How does an antibody grip a surface crowded with both positive and negative charges? This site on the TIR domain of the NAD(+) hydrolase TcpA, from Theionarchaea archaeon, mixes acidic and basic side chains with a few aromatic rings, and a binder must compensate for the water it displaces from them.

Target sequence: FEYDVFICHAHEDKEFFVRELAEKLHSKGLRVWYDEFTLSLGDNLRRSIENGLAKSRYGIVVLSKRFFEKEWPQKELDGLVAKEVEGKKVILPVWHGITREEVQSFSSILANRLAASSEKGIDYVVNEILRVL

Starting antibody Fv: VH: QVQLVQSGAEVKKPGSSVKVSCKASGGTYDFYSISWVRQAPGQGLEYLGYIASDSGDTNYNEKFKGRVTITADKSTSTAYMELSSLRSEDTAVYYCARYDYGRNSYSPPKMVWGQGTMVTVSS VL: DVVMTQSPLSLPVTLGQPASISCRSSQSLRTIDGELILNWFQQRPGQSPRRLIYKASIRDSGVPDRFSGSGSGTDFTLKISRVEAEDVGVYYCMQSLQFPYTFGQGTKLEIK

A model of the two together, with the target as the first chain:
Amino acid sequence: FEYDVFICHAHEDKEFFVRELAEKLHSKGLRVWYDEFTLSLGDNLRRSIENGLAKSRYGIVVLSKRFFEKEWPQKELDGLVAKEVEGKKVILPVWHGITREEVQSFSSILANRLAASSEKGIDYVVNEILRVL
Amino acid sequence: QVQLVQSGAEVKKPGSSVKVSCKASGGTYDFYSISWVRQAPGQGLEYLGYIASDSGDTNYNEKFKGRVTITADKSTSTAYMELSSLRSEDTAVYYCARYDYGRNSYSPPKMVWGQGTMVTVSS
Amino acid sequence: DVVMTQSPLSLPVTLGQPASISCRSSQSLRTIDGELILNWFQQRPGQSPRRLIYKASIRDSGVPDRFSGSGSGTDFTLKISRVEAEDVGVYYCMQSLQFPYTFGQGTKLEIK
């Protein structure tokens, strides 16, 4: 793969969270791809995930209030958990500025998926991602 | 177009606290950040910190060592910066700035500044 | 902290002539996706700052095209192709890659 990870995110999260996450993962030796995964209302989540996974071993999806405000189809949200390659889960959810109750209001399947939360700080999130890769 | 109006000038004694407000009008999008920047008389600009409007997440310049608290009240569209244990060196104009995101990622986020609030610390 | 160093600190310019302001960062401001996270601000006398340029070279909305920005890694330049009377003020570069975000010292532009 050309990249170890891509980071799918709402455009509002790029400057104050996603850029720092990407830079820290890169400093740990990962090949990170995120600039083409900045999503706004009307973008296609499924297609973005598929394009990322075509060139990346894993995909990070930053789940924030801003992410859910893009009004993704329910099937696309619920389908994030089911993405597997060779029997391994390839989508790594990260919760950013959002509670379990808020995630559950959009997808109970996502709310039950184990995820790293930025509530414990960005270094915690980086370490949790590195453990899984 | 978003406009930011800050609270009026304040004169404070050393050791006291000041709380400056920054009220937004005209904006309808719920996701933005508010930054606070200060400028001592005849000096350059210094970044204090920011708050994300939706999560309340903050980041503070360590130089102020816990003397700065930034909060936001979403119901009134107002952000606040409180600086405690004031010193004469804290005499400055304090600016708020809003990084105003749109729903559309094809346009850059707009940056809008308040008019500034003079805080004078003297005995 | 990333140190931002501007030169010159004072820039007298003849009306209608070009002006150039340099900014150097103590660390690269280049992201892994190739963006340069460097901003330029203008502060006219008695006014709040105004962003002119972001990502080193992109003009903000409403900024005249006589302003241009360029740079590479640690060295950045703001150019004004023909200085007008309204351009008098102080110009600041600011990095917003690594918190705390930091400004240069400012360059005071005056008409001589």
């Amino acid at each position: 793969f050309e990249y170890d990870v891509f980071i799918c995110h709402a455009h509002e999260d790029k400057e104050f969270f996603v850029r720092e996450l990407a830079e820290k993962l890169h400093s740990k030796g990962l090949r990170v791809w995120y600039d083409e995964f900045t999503l706004s209302l009307g973008d296609n989540l499924r297609r973005s995930i598929e394009n990322g996974l075509a060139k990346s071993r894993y995909g990070i999806v930053v789940l924030s209030k801003r992410f859910f405000e893009k009004e993704w189809p329910q099937k696309e949200l619920d389908g994030l958990v089911a993405k597997e390659v060779e029997g391994k889960k390839v989508i790594l959810p990260v919760w950013h500025g959002i509670t379990r109750e808020e995630v559950q209001s959009f997808s109970s399947i996502l709310a039950n998926r184990l995820a790293a939360s930025s509530e414990k700080g960005i270094d915690y999130v980086v370490n949790e991602i590195l453990r899984v890769l | 177009q978003v406009q930011l109006v800050q609270s009026g000038a304040e004169v404070k004694k050393p050791g006291s606290s000041v709380k400056v407000s920054c009220k937004a009008s005209g904006g309808t999008y719920d996701f933005y950040s508010i930054s606070w920047v200060r400028q001592a008389p005849g000096q350059g600009l210094e970044y204090l910190g920011y708050i994300a409007s939706d999560s309340g997440d903050t980041n503070y310049n360590e130089k102020f060592k816990g003397r700065v608290t930034i909060t936001a009240d979403k119901s009134t569209s107002t952000a606040y910066m409180e600086l405690s244990s004031l010193r004469s060196e804290d005499t400055a104009v304090y600016y708020c700035a809003r990084y105003d995101y749109g729903r559309n990622s094809y346009s850059p986020p707009k940056m809008v500044w308040g008019q500034g609030t003079m805080v004078t610390v003297s005995s | 902290d990333v140190v931002m160093t501007q030169s010159p600190l004072s820039l007298p310019v003849t009306l209608g002539q070009p002006a150039s302001i340099s900014c150097r960062s103590s660390q690269s401001l280049r992201t892994i996706d190739g963006e340069l996270i460097l901003n330029w601000f203008q502060q006219r006398p008695g006014q709040s700052p105004r962003r002119l340029i972001y990502k080193a070279s992109i003009r903000d909305s409403g900024v005249p095209d006589r302003f241009s920005g360029s740079g590479s890694g640690t060295d950045f330049t703001l150019k004004i192709s023909r200085v007008e009377a309204e351009d008098v003020g102080v110009y600041y570069c600011m990095q917003s890659l690594q918190f705390p975000y930091t400004f240069g010292q400012g360059t005071k532009l005056e008409i001589k």

All structures and binding changes here are computed, not measured. Binder residues are marked HC (heavy chain) or LC (light chain), and unmarked residues belong to the target. Numbering is sequential along each chain. Each variant is compared with the working design, the best one so far.

## HC Y101H

Does HC Y101H weaken or strengthen binding?

Prediction: It weakens binding sharply. The CDR-H3 tyrosine rests against target E12 and F16, whereas histidine yields no reliable bound structure. Its smaller, more polar ring may replace that packing poorly.

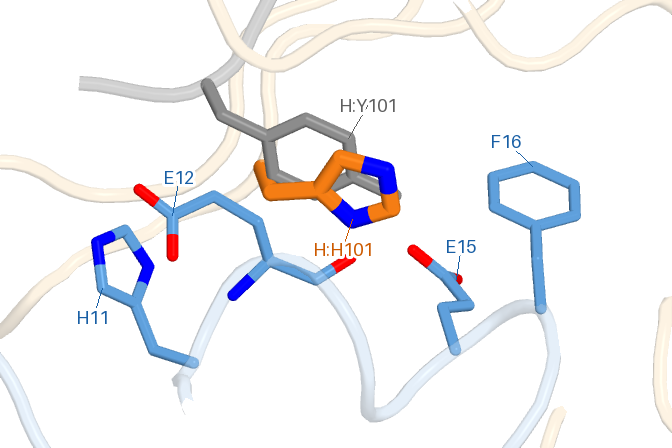
HC Y101H overlaid on the earlier pose near E12 and F16, with the old side chain gray, the new one orange and target residues blue. Here and below, any dashes link polar atoms that lie close in one sampled model; the description keeps to bonds found in a majority of the models.

## HC Y101P

Does the HC Y101P variant retain less affinity than the working design?

Prediction: No, it holds more. Proline keeps the E12 contact, gives up F16 and adds a backbone hydrogen bond to H11. In CDR-H1, HC Y32 now meets E12 and F16 and HC D30 pairs with R66, while HC Y29 leaves E12 and HC F31 leaves K65. Proline's rigidity may favor a better loop shape. The substitution is carried forward.

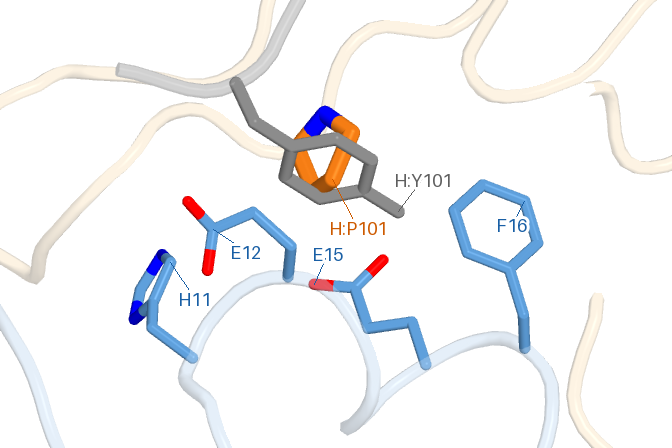
HC Y101P beside target H11, E12, E15 and F16.

## LC T31Q

If LC T31Q is the only change, does binding remain the same?

Prediction: No, it falls steeply. This CDR-L1 threonine lies against R19. The glutamine variant cannot be placed confidently, perhaps because a longer side chain fits poorly here.

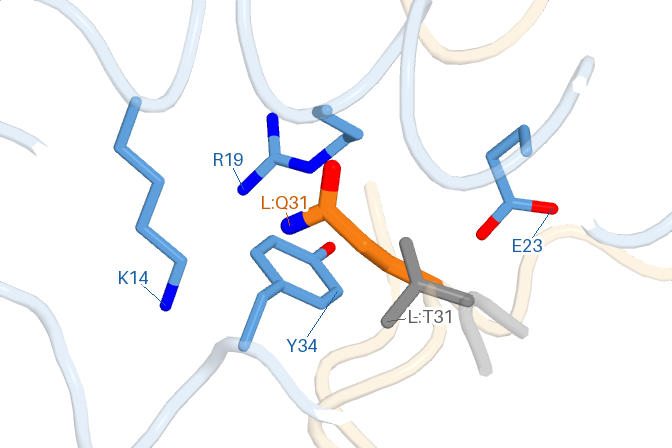
LC T31Q overlaid on the earlier pose near target R19, E23 and Y34.

## HC P101F

Does HC P101F weaken or strengthen binding?

Prediction: It weakens binding greatly. Proline contacts E12 and bonds to H11 through its backbone, while phenylalanine leaves the complex uncertain. A large hydrophobic ring apparently cannot replace proline's restraint on the loop.

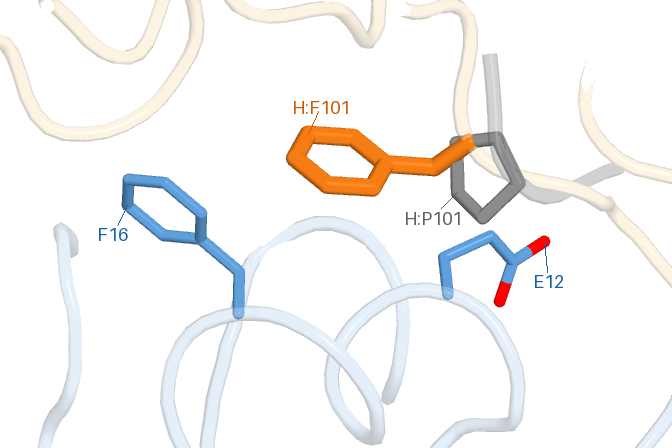
HC P101F beside target E12 and F16.

## LC I32T

Does the LC I32T variant retain less affinity?

Prediction: Yes, far less. This CDR-L1 isoleucine nestles among A22, H26, V32 and Y34, with its backbone hydrogen-bonded to E23. Threonine gives no dependable binding arrangement and is probably too small and polar for this largely hydrophobic patch.

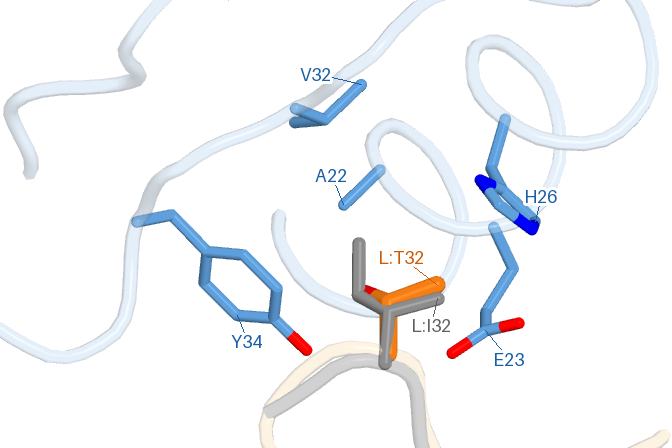
LC I32T with target A22, E23, H26, V32 and Y34.

## HC G102R

With HC G102R as the only difference, is binding unchanged?

Prediction: No, it decreases sharply. The CDR-H3 glycine only grazes H11 and E12, yet arginine leaves no trustworthy complex. The loop may need glycine's small size or its unusual backbone angles.

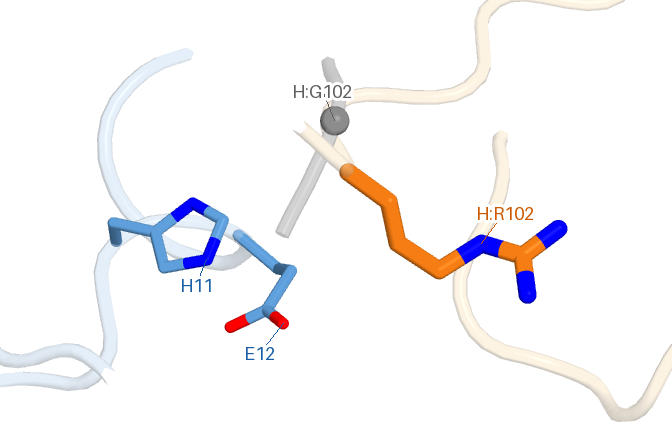
HC G102R beside target H11 and E12.

## HC R103Y

Does HC R103Y weaken or strengthen binding?

Prediction: It weakens binding severely. Although close to the positive R66 and K70, this CDR-H3 arginine forms salt bridges with E12 and E69, plus a backbone hydrogen bond to S40. The variant's placement is unresolved, plausibly because neutral tyrosine cannot supply those bridges.

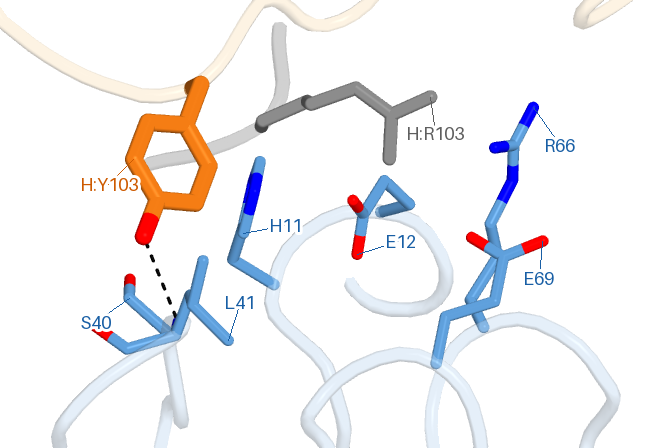
HC R103Y with target E12, S40, R66 and E69.

## HC S105T

Does the HC S105T variant retain less affinity?

Prediction: Yes, much less. This CDR-H3 serine merely brushes H11, and threonine gives no convincing bound structure. So faint a contact does not explain the loss, though branching next to the backbone might disturb the loop.

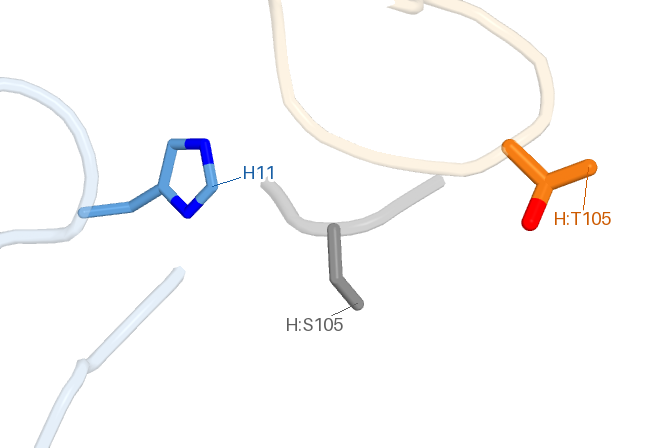
HC S105T overlaid on the earlier pose near target H11.

## HC S105K

If HC S105K is the only change, does binding remain the same?

Prediction: No, it increases. Where serine hardly reaches the target, lysine forms a salt bridge with D43, lies along T38 and hydrogen-bonds to that residue's backbone. Its own backbone bonds to S40, a link HC R103 loses, and LC L97 gains contact with E23. A long, flexible, positive side chain seems to suit this acidic edge. The substitution is kept.

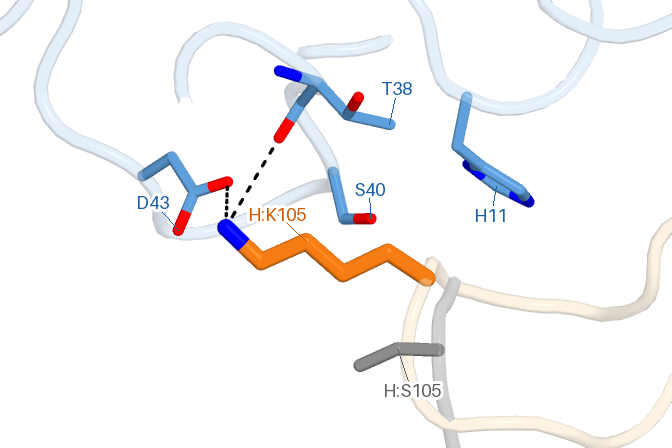
HC S105K with target H11, T38, S40 and D43.

## HC S33Y/LC Y101R

Does HC S33Y/LC Y101R weaken or strengthen binding?

Prediction: It strengthens binding. In CDR-H1, tyrosine preserves serine's contact with F16 and adds a hydrogen bond to the E12 backbone. In CDR-L3, arginine presses against F16, which the old tyrosine only skims. Elsewhere LC S96 gains a hydrogen bond to E15, although LC D33 loses its salt bridge to K14 and LC K55 approaches the like-charged R19.

Closer enclosure of F16 may explain the gain, but neither substitution can be credited alone. Both join the working design.

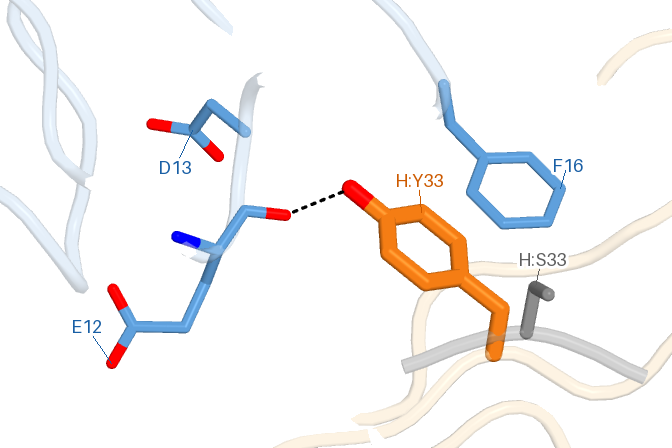
HC S33Y beside target E12, D13 and F16.

## HC K105Y/LC D33F

Does the HC K105Y/LC D33F variant retain less affinity?

Prediction: Yes, far less. The lysine engages H11, T38, S40 and D43, while the CDR-L1 aspartate rests on Y34 and D35. With both aromatic replacements, no reliable complex emerges. Losing the D43 salt bridge is a plausible cost, but the two effects cannot be separated.

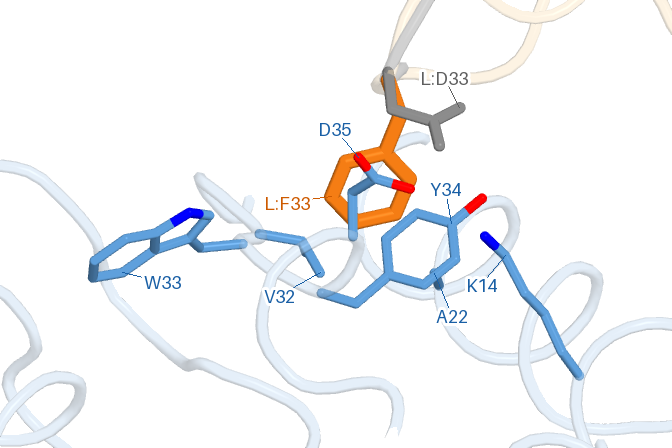
LC D33F overlaid on the earlier pose near target K14, Y34 and D35.

## LC T31F

With LC T31F as the only difference, is binding unchanged?

Prediction: No, it drops greatly. Phenylalanine keeps threonine's R19 contact and adds A22, E23 and Y34, but across the interface HC K105 loses its hold on H11 and T38. The extra bulk may shift the whole antibody, in keeping with glutamine's poor result here.

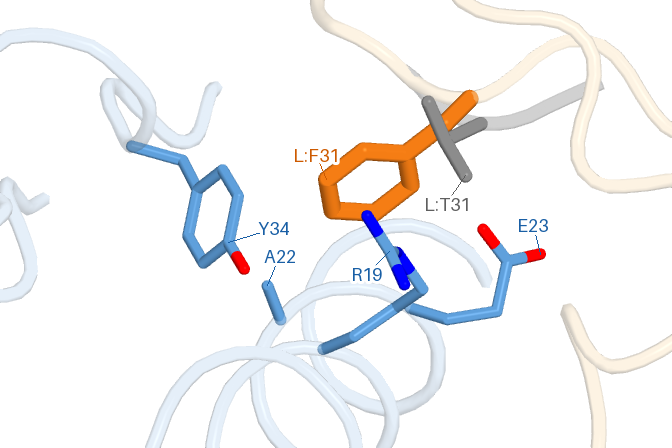
LC T31F with target R19, A22, E23 and Y34.

## LC R30L

Does LC R30L weaken or strengthen binding?

Prediction: Neither, it stays about level. Arginine and leucine alike scarcely reach E23, suggesting a peripheral CDR-L1 position. Neighbors gain contacts, including a salt bridge from LC D33 to K14, without clear benefit. The working design keeps arginine.

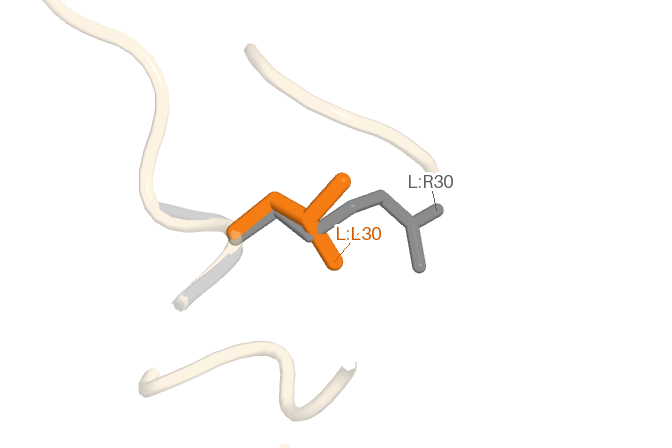
LC R30L, with no target residue near enough to be drawn.

## LC D33I

Does the LC D33I variant retain less affinity?

Prediction: Yes, much less. Isoleucine still contacts Y34 and D35 and removes a negative charge next to D35. However, hydrogen bonds from HC Y50 to the F16 backbone and from LC S96 to E15 disappear, while HC Y99 gains one to E15. The local contacts do not explain the loss, though this polar spot may disfavor a branched hydrophobic residue.

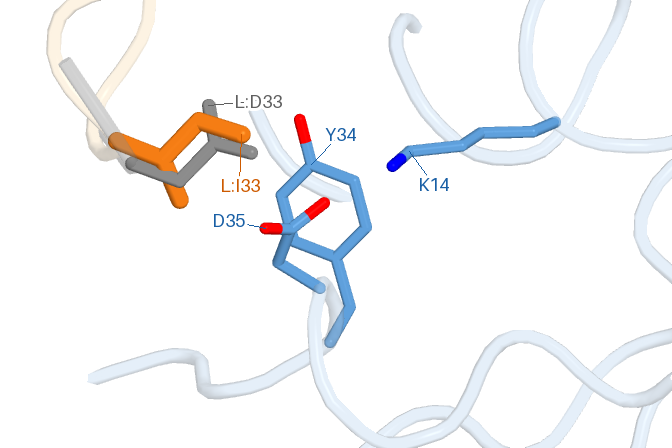
LC D33I beside target K14, Y34 and D35.

## LC D33E

If LC D33E is the only change, does binding remain the same?

Prediction: Yes, roughly. Glutamate keeps aspartate's packing against Y34 and D35 and adds hydrogen bonds to their backbones, while its charge remains close to D35. The cost of ordering a longer side chain may offset the new bonds. Aspartate stays.

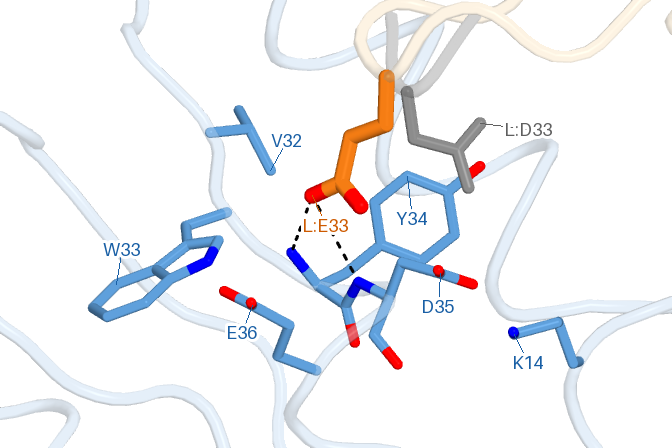
LC D33E with target K14, Y34, D35 and E36.

## LC L97G

Does LC L97G weaken or strengthen binding?

Prediction: Neither, it is essentially steady. The CDR-L3 leucine lies against R19 and E23, whereas glycine makes no lasting contact. New packing by LC T31 on E23, and by LC I32 on A22 and E23, may compensate. Leucine is retained.

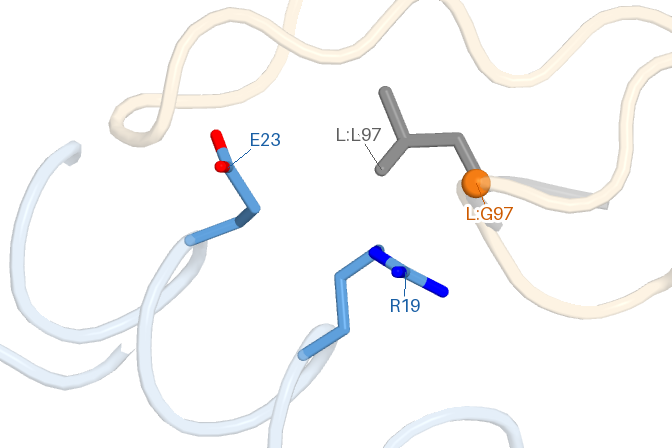
LC L97G beside target R19 and E23.

## What does this target want from a binder?

The best design combines HC S33Y/Y101P/S105K with LC Y101R. It is predicted to bind far better than the start, with a confidently modelled interface.

Final sequence: VH: QVQLVQSGAEVKKPGSSVKVSCKASGGTYDFYYISWVRQAPGQGLEYLGYIASDSGDTNYNEKFKGRVTITADKSTSTAYMELSSLRSEDTAVYYCARYDPGRNKYSPPKMVWGQGTMVTVSS VL: DVVMTQSPLSLPVTLGQPASISCRSSQSLRTIDGELILNWFQQRPGQSPRRLIYKASIRDSGVPDRFSGSGSGTDFTLKISRVEAEDVGVYYCMQSLQFPRTFGQGTKLEIK

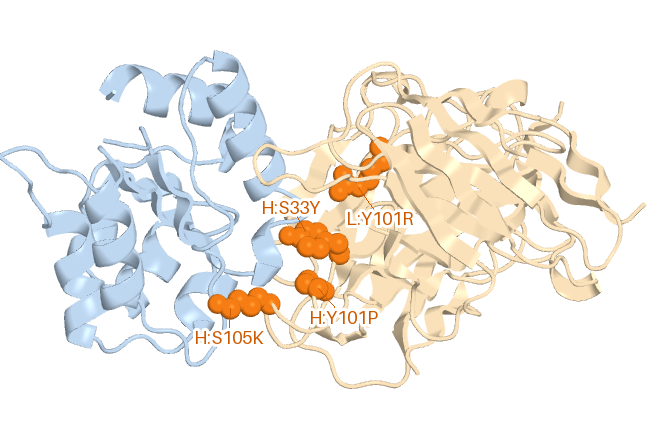
The final complex, with the target pale blue, the binder pale orange and side chains that differ from the start as orange spheres.

The predictions favor surrounding target F16 with large side chains: HC Y33, HC Y50, HC Y99 and LC R101. In CDR-H3, they prefer proline at HC 101 and glycine at HC 102 beside H11 and E12, and a long positive residue at HC 105 to reach D43. Arginine is preferred to tyrosine at HC 103, although its salt bridges do not persist in the final model.

In CDR-L1, they favor a compact residue at LC 31, hydrophobic isoleucine at LC 32 against H26, V32 and Y34, and either acidic residue at LC 33. Salt bridges from LC E35 to R19 and from HC D54 to R66 also span the modelled interface, though no variant tests them. LC 30 and LC 97 tolerate the substitutions tried.

The predictions argue against histidine or phenylalanine at HC 101, bulk at HC 102 or LC 31, threonine at HC 105 or LC 32, and hydrophobic residues at LC 33. Added local contact is not enough for a predicted gain, so each substitution is best judged across the whole interface.